Tuning a nanobody against a Niabella response regulator

The target is a response regulator receiver protein from Niabella, possibly one domain of a larger chain. Its binding site here is a patch of helices and loops that mixes leucines and prolines with charged side chains.

Target sequence: MKTGKEIFIVDDDSIHRLLMSKLFARQNKGYKLDFFENGQKAMDVLETAIADNPSGIPDIILLDIEMPVMNGWQFMNKYRLLPPEIKDRISVYMVSSSFSDEDQERVKSYPEIVDYIVKPLRIEKIIELMN

Starting nanobody: DVQLVESGGGLVQAGGSLRLSCAASGFTFSTDVMYWGRQAPGKGREWVSGIDASDGITAYASSVKGRFTISRDNAKNTLYLQMNNLKPEDTALYYCAREIRRKQGEWVVFLSHWGQGTQVTVSS

Modelled complex:
């Protein structure tokens, strides 16, 4: 069995998480998806993986901006303090339900963020992210 | 040109405390993310703690949470690590590091610039 990429999907919308599960499954590439309902739960797992389980470090984080407990920006402020060698292994994408000039400008202050994506994610974009 | 000089290490009994300092020069300290790392004999380097310049946000390796506190004084270009309740497992060369961000085409490469380190030895 071929091993696919591991993706953290950090989003408080259970319908969106289900949609993502179905879209990635259709690619039949053996993707491993981990779902988190807020930034804090994702950060806890990431910090544990750095210390104890390097195989649990994801290849990609799809990070929603609007979430309870720890939103996407709060997540990024903590994330930027992680070891450079770990951050170099992860591609972080900010995801939003609507266009915002302010959010797009704010992304530029985070070199850790690869790109800003407006929902819904289309199949073509998913293929692009995985390549 | 860029220099990171650690001090404050030494020999201490288990349960004791030490405060490490890192004097920085040759770059704009006040805007950079800074780290402490350590290397025990025969092991690779281990990240210990990081601190953001602008928000005062800190992060810690699980093995030191609650015992170590990272801080900085931007007016003095100095990074600190307060180490409490020290254990023999904390014995290591401790070094500060600066994150370097280099744009390479469409992506950013993250690198570390390390100091020489200061030895901490914790006896049982």
């Amino acid at each position: 069995m071929k091993t696919g990429k591991e993706i953290f999907i950090v989003d408080d919308d259970s319908i969106h998480r289900l949609l993502m599960s179905k879209l990635f499954a259709r690619q039949n590439k053996g993707y491993k998806l981990d779902f988190f309902e807020n930034g804090q739960k994702a950060m806890d797992v990431l910090e544990t993986a750095i210390a104890d389980n390097p195989s649990g470090i994801p290849d990609i984080i799809l990070l929603d901006i609007e979430m309870p407990v720890m939103n996407g920006w709060q997540f990024m402020n903590k994330y930027r303090l992680l070891p450079p060698e770990i951050k170099d292994r992860i591609s972080v994408y900010m995801v939003s339900s609507s266009f915002s000039d302010e959010d797009q400008e704010r992304v530029k202050s985070y070199p850790e963020i690869v790109d800003y994506i407006v929902k819904p994610l289309r199949i073509e974009k998913i293929i692009e992210l995985m390549n | 040109d860029v220099q990171l000089v650690e001090s404050g290490g030494g020999l201490v009994q288990a349960g004791g405390s030490l405060r490490l300092s890192c004097a920085a020069s040759g770059f704009t300290f006040s805007t950079d993310v800074m780290y402490w790392g350590r290397q025990a004999p025969g092991k690779g380097r281990e990240w210990v703690s990081g601190i953001d310049a602008s928000d005062g946000i800190t992060a810690y390796a699980s093995s030191v949470k609650g015992r170590f506190t990272i801080s900085r004084d931007n007016a003095k270009n100095t990074l600190y690590l307060q180490m409490n309740n020290l254990k023999p497992e904390d014995t290591a060369l401790y070094y500060c590091a600066r994150e370097i961000r280099r744009k390479q085409g469409e992506w950013v490469v993250f690198l570390s610039h390390w100091g020489q380190g200061t030895q901490v030895t914790v006896s049982s």

Every structure and outcome here is computed rather than measured. Numbering runs sequentially along each chain, not by an antibody scheme. Each design mutates the best nanobody so far, called the template.

Would Thr58→Ile + Leu111→Val count as affinity maturation? Prediction: No, it erodes affinity. In the template, CDR2's Thr58 makes a backbone hydrogen bond to target Lys78, and CDR3's Leu111 grazes target Pro84. The mutant cannot be placed reliably, so its contacts offer no explanation.

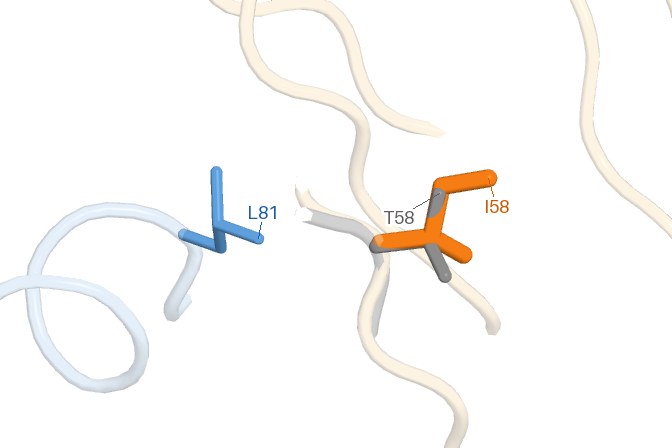
Thr58→Ile near target Leu81, with the old side chain gray, the new one orange and target residues blue. In every panel, a dashed line is a polar contact in that particular model; the description keeps to bonds found in a majority of the models.

Would you expect Val33→Ile to destabilise the complex? Prediction: No, the complex is likely stabilised. Valine at this CDR1 position rests against target Leu81. Isoleucine keeps that contact and also reaches target Arg80, so its extra carbon probably fills spare room. This becomes the template.

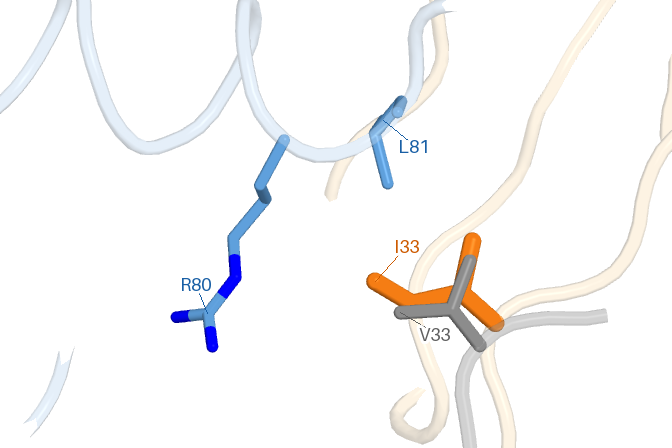
Val33→Ile beside target Arg80 and Leu81.

If the template acquires Ile57→Ser + Arg101→Tyr, which way does binding move? Prediction: Sharply downward, most likely. CDR2's Ile57 lies against target Asn77 and Leu81, while CDR3's Arg101 meets target Pro111 and sits near the like-charged Arg80. One side chain shrinks and the other becomes a rigid ring, but with no dependable mutant pose, the cause stays open.

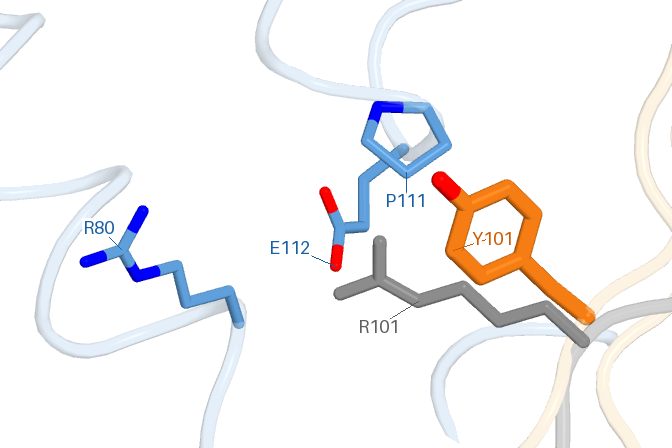
Arg101→Tyr with target Arg80, Pro111 and Glu112.

Does the Trp107→Arg + Ser112→Ala design gain or lose affinity? Prediction: It gains affinity. In CDR3, Trp107 has no lasting contact, whereas arginine brushes target Asp88, Ile90 and Ser91. Ala112 gives up serine's hydrogen bond to target Glu85 and just reaches Pro84. A positive charge near Asp88 may help, though neither mutation is tested alone. Both enter the template.

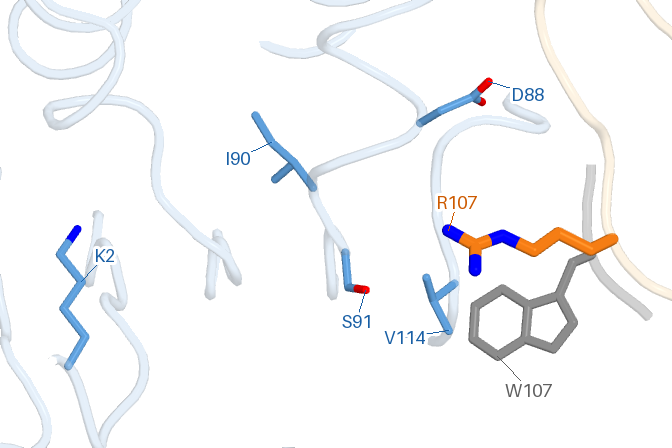
Trp107→Arg near target Asp88, Ile90 and Ser91.

Should Ile33→Gly + Arg101→Val raise or lower binding relative to the template? Prediction: Lower it greatly, most likely. Glycine loses isoleucine's hold on target Arg80 and Leu81. Val101 still meets target Pro111, but binder Val108 no longer does. New contacts, binder Glu99 against target Pro84 and a salt bridge from binder Arg107 to target Asp88, do not make up the difference. The gap at position 33 is a plausible cause.

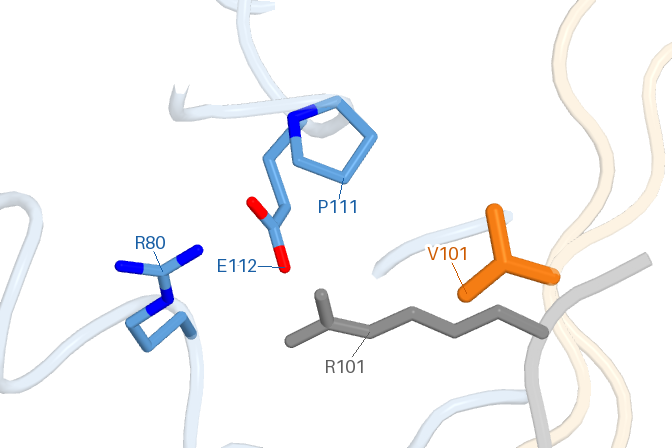
Arg101→Val with target Arg80, Pro111 and Glu112.

Is Val109→Tyr + Phe110→Thr an affinity-maturing change? Prediction: No, affinity falls. CDR3's Phe110 nestles among target Pro84, Lys87, Asp88, Pro111 and Glu112, with a backbone hydrogen bond to Asp88. Threonine keeps only Pro84. Binder position 109 skims Asp88 either way, which points to the missing aromatic ring as the likelier problem.

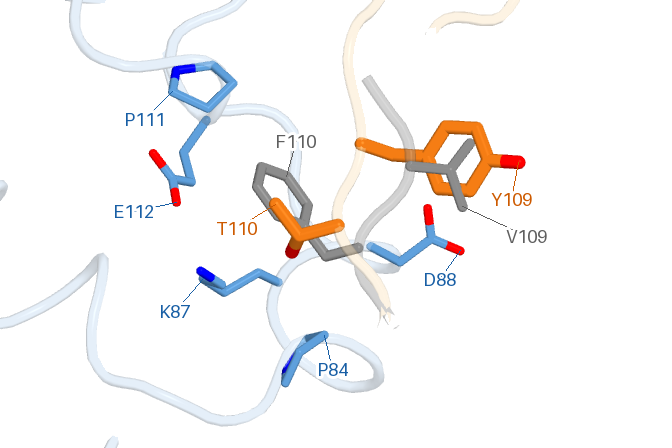
Val109→Tyr + Phe110→Thr among target Pro84, Lys87, Asp88, Pro111 and Glu112.

Would Lys103→Leu destabilise the complex? Prediction: No, stability likely stays about the same. Neither side chain at this CDR3 position holds a steady contact with the target, so exchanging a charge for a hydrocarbon probably matters little. The template keeps lysine.

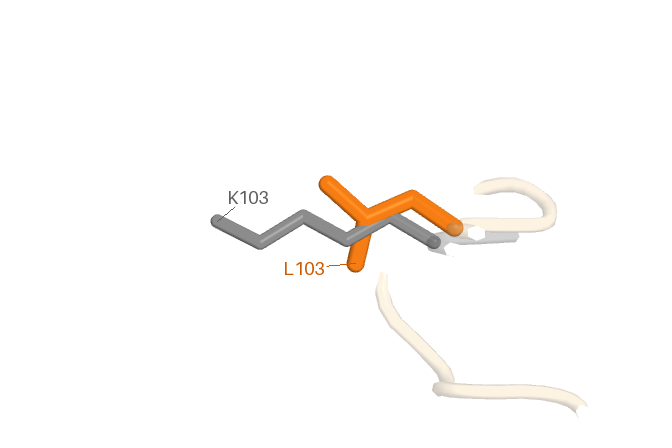
Lys103→Leu, with no target residue close enough to draw.

Suppose the template takes on Gly50→Trp + Ile51→Tyr: where does binding go? Prediction: Far downward, most likely. Both original CDR2 residues lightly touch target Leu81, and the mutant finds no convincing pose. Two large rings may crowd the interface or disturb the nanobody's own fold.

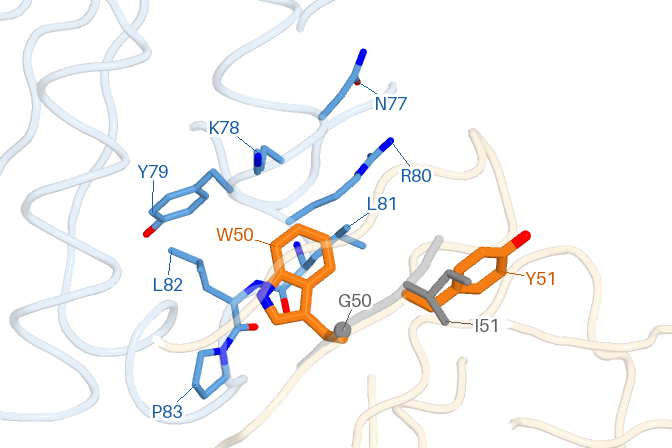
Gly50→Trp + Ile51→Tyr laid onto the template's pose, beside target Asn77 through Pro83.

Is affinity gained or lost with Tyr35→Glu + Ala59→Trp? Prediction: It is lost, by a wide margin. CDR1's Tyr35 presses against target Leu81 and Pro84 and hydrogen-bonds to the backbone of Leu82, while CDR2's Ala59 also meets Leu81. The mutant's placement is uncertain. A charge on this nonpolar patch could be costly, as could tryptophan in an alanine's space.

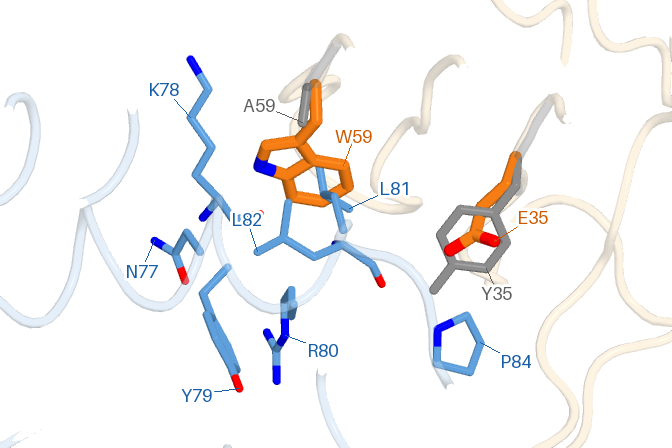
Tyr35→Glu + Ala59→Trp laid onto the template's pose, near target Leu81, Leu82 and Pro84.

Would Ile57→Thr + Arg101→Val raise or lower binding? Prediction: Neither; it likely stays about level. Thr57 keeps target Leu81 but loses Asn77. Val101 keeps target Pro111 and removes the like charge near Arg80, though binder Val108 slips off Pro111. The template stands. Since valine is tolerated here, Ile33→Gly looks more responsible for the earlier drop.

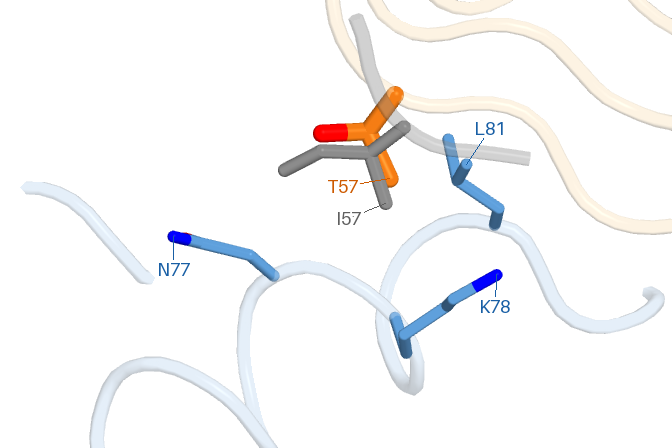
Ile57→Thr beside target Asn77, Lys78 and Leu81.

Does Thr58→Phe + Phe110→Lys mature affinity? Prediction: No, it erodes affinity severely. Binder position 58 grazes target Lys78 and Leu81 before and after. Lys110, however, retains only a glancing touch on target Pro84, and binder Val108 loses target Pro111. A flexible, charged chain seems a poor substitute for phenylalanine's broad face.

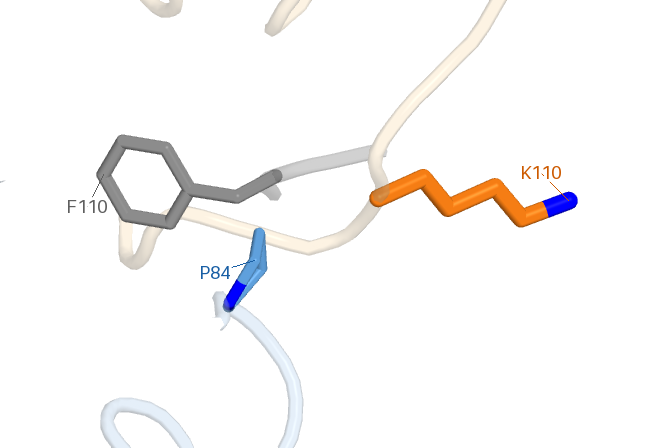
Phe110→Lys near target Pro84, with the old binder laid onto the new pose.

Should we expect Ile57→Asp to weaken the complex? Prediction: No, stability is likely about unchanged. Isoleucine's packing against target Asn77 and Leu81 fades to light contact, suggesting that it contributes little. That casts suspicion on the tyrosine in Ile57→Ser + Arg101→Tyr. The template keeps isoleucine.

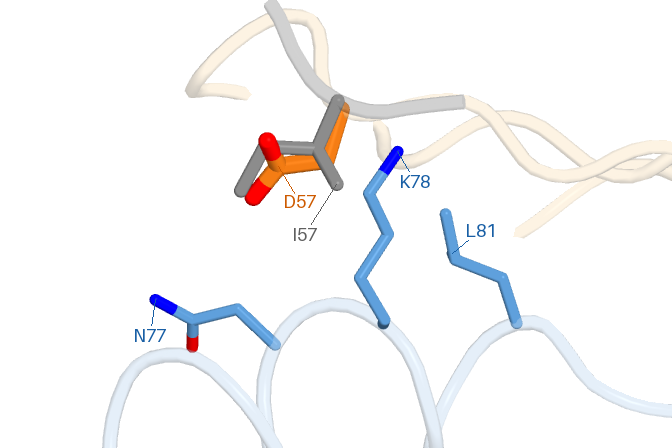
Ile57→Asp beside target Asn77, Lys78 and Leu81.

With Glu99→Ile + Ala112→Lys added to the template, which direction does binding take? Prediction: Steeply downward, most likely. CDR3's Glu99 forms a salt bridge with target Lys87, despite lying near target Glu112, and binder Ala112 brushes target Pro84. No trustworthy pose emerges for the mutant. Losing the bridge or accommodating a long lysine could each be responsible.

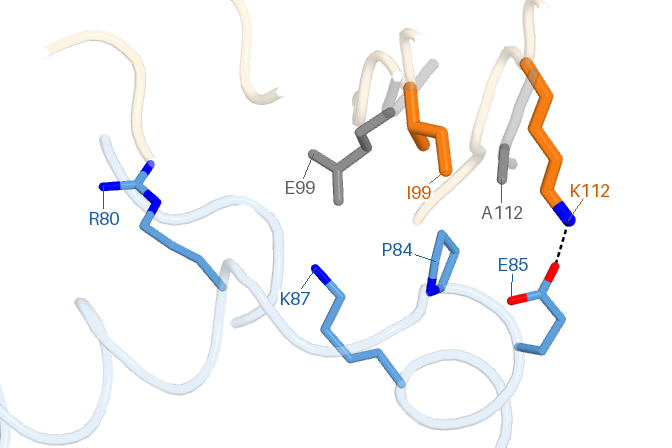
Glu99→Ile + Ala112→Lys with target Arg80, Pro84, Glu85 and Lys87.

Does the Ile51→Gly + Phe110→Leu design gain or lose affinity? Prediction: It loses a great deal. Leucine holds target Pro84, Lys87 and Glu112 but drops Pro111 and Asp88, hydrogen bond included. Extra packing by binder Tyr35 on target Pro83, and by binder Glu99 and Ala112 on target Pro84, does not compensate. Gly51 still skims target Leu81, but may loosen the nanobody's fold, so the cost could be shared.

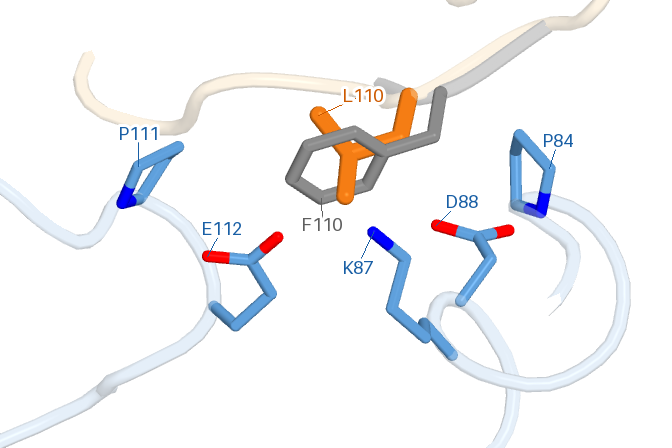
Phe110→Leu among target Pro84, Lys87, Asp88, Pro111 and Glu112.

Compared with the template, would Asp32→His + Leu111→Arg raise or lower binding? Prediction: Raise it, most likely. Where CDR3's Leu111 only grazes target Pro84, arginine forms a salt bridge with target Asp88. CDR1's position 32 has no persistent contact in either form, so the bridge is the likelier explanation, though it is not isolated. Both mutations are kept.

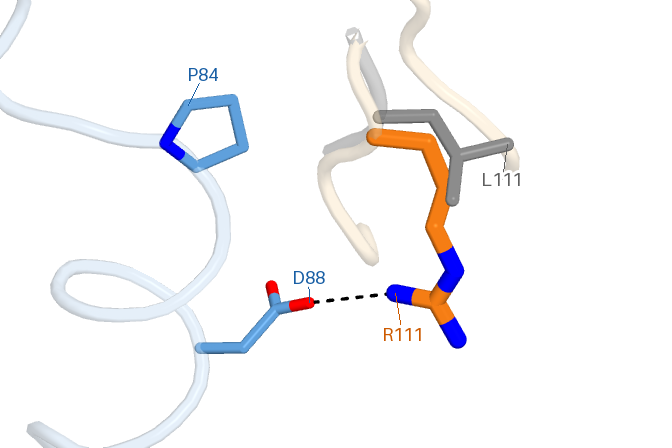
Leu111→Arg with target Pro84 and Asp88.

The best design overall carries Asp32→His + Val33→Ile + Trp107→Arg + Leu111→Arg + Ser112→Ala. Its interface is modelled with confidence, and its predicted binding is far better than the starting nanobody's.

Final sequence: DVQLVESGGGLVQAGGSLRLSCAASGFTFSTHIMYWGRQAPGKGREWVSGIDASDGITAYASSVKGRFTISRDNAKNTLYLQMNNLKPEDTALYYCAREIRRKQGERVVFRAHWGQGTQVTVSS

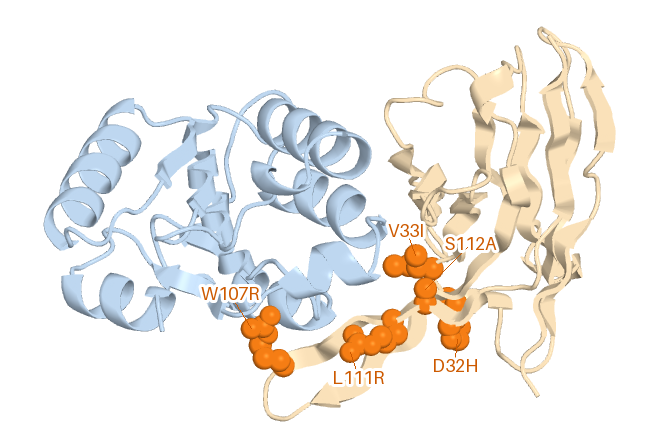
The final complex, target pale blue and binder pale orange, with side chains that differ from the start as orange spheres.

So what does this target want? Around target Leu81 through Pro84, the predictions favor snug nonpolar packing: isoleucine at binder position 33, supported by Trp47, a small Ala59 and Tyr35 with its hydrogen bond. Between target Pro84 and Pro111, they favor the aromatic ring of binder Phe110, since every design replacing it fares worse.

Around that packing, the favored design pairs opposite charges: binder Lys65 with target Glu47, binder Glu99 with target Lys87, and binder Arg111 with target Asp88. Binder positions 57 and 103 appear more forgiving. Although the warnings come from paired mutations, the predictions argue against stripping the side chain from binder position 33, replacing Tyr35, Glu99 or Phe110, or adding large rings at 50, 51, 59 or 101.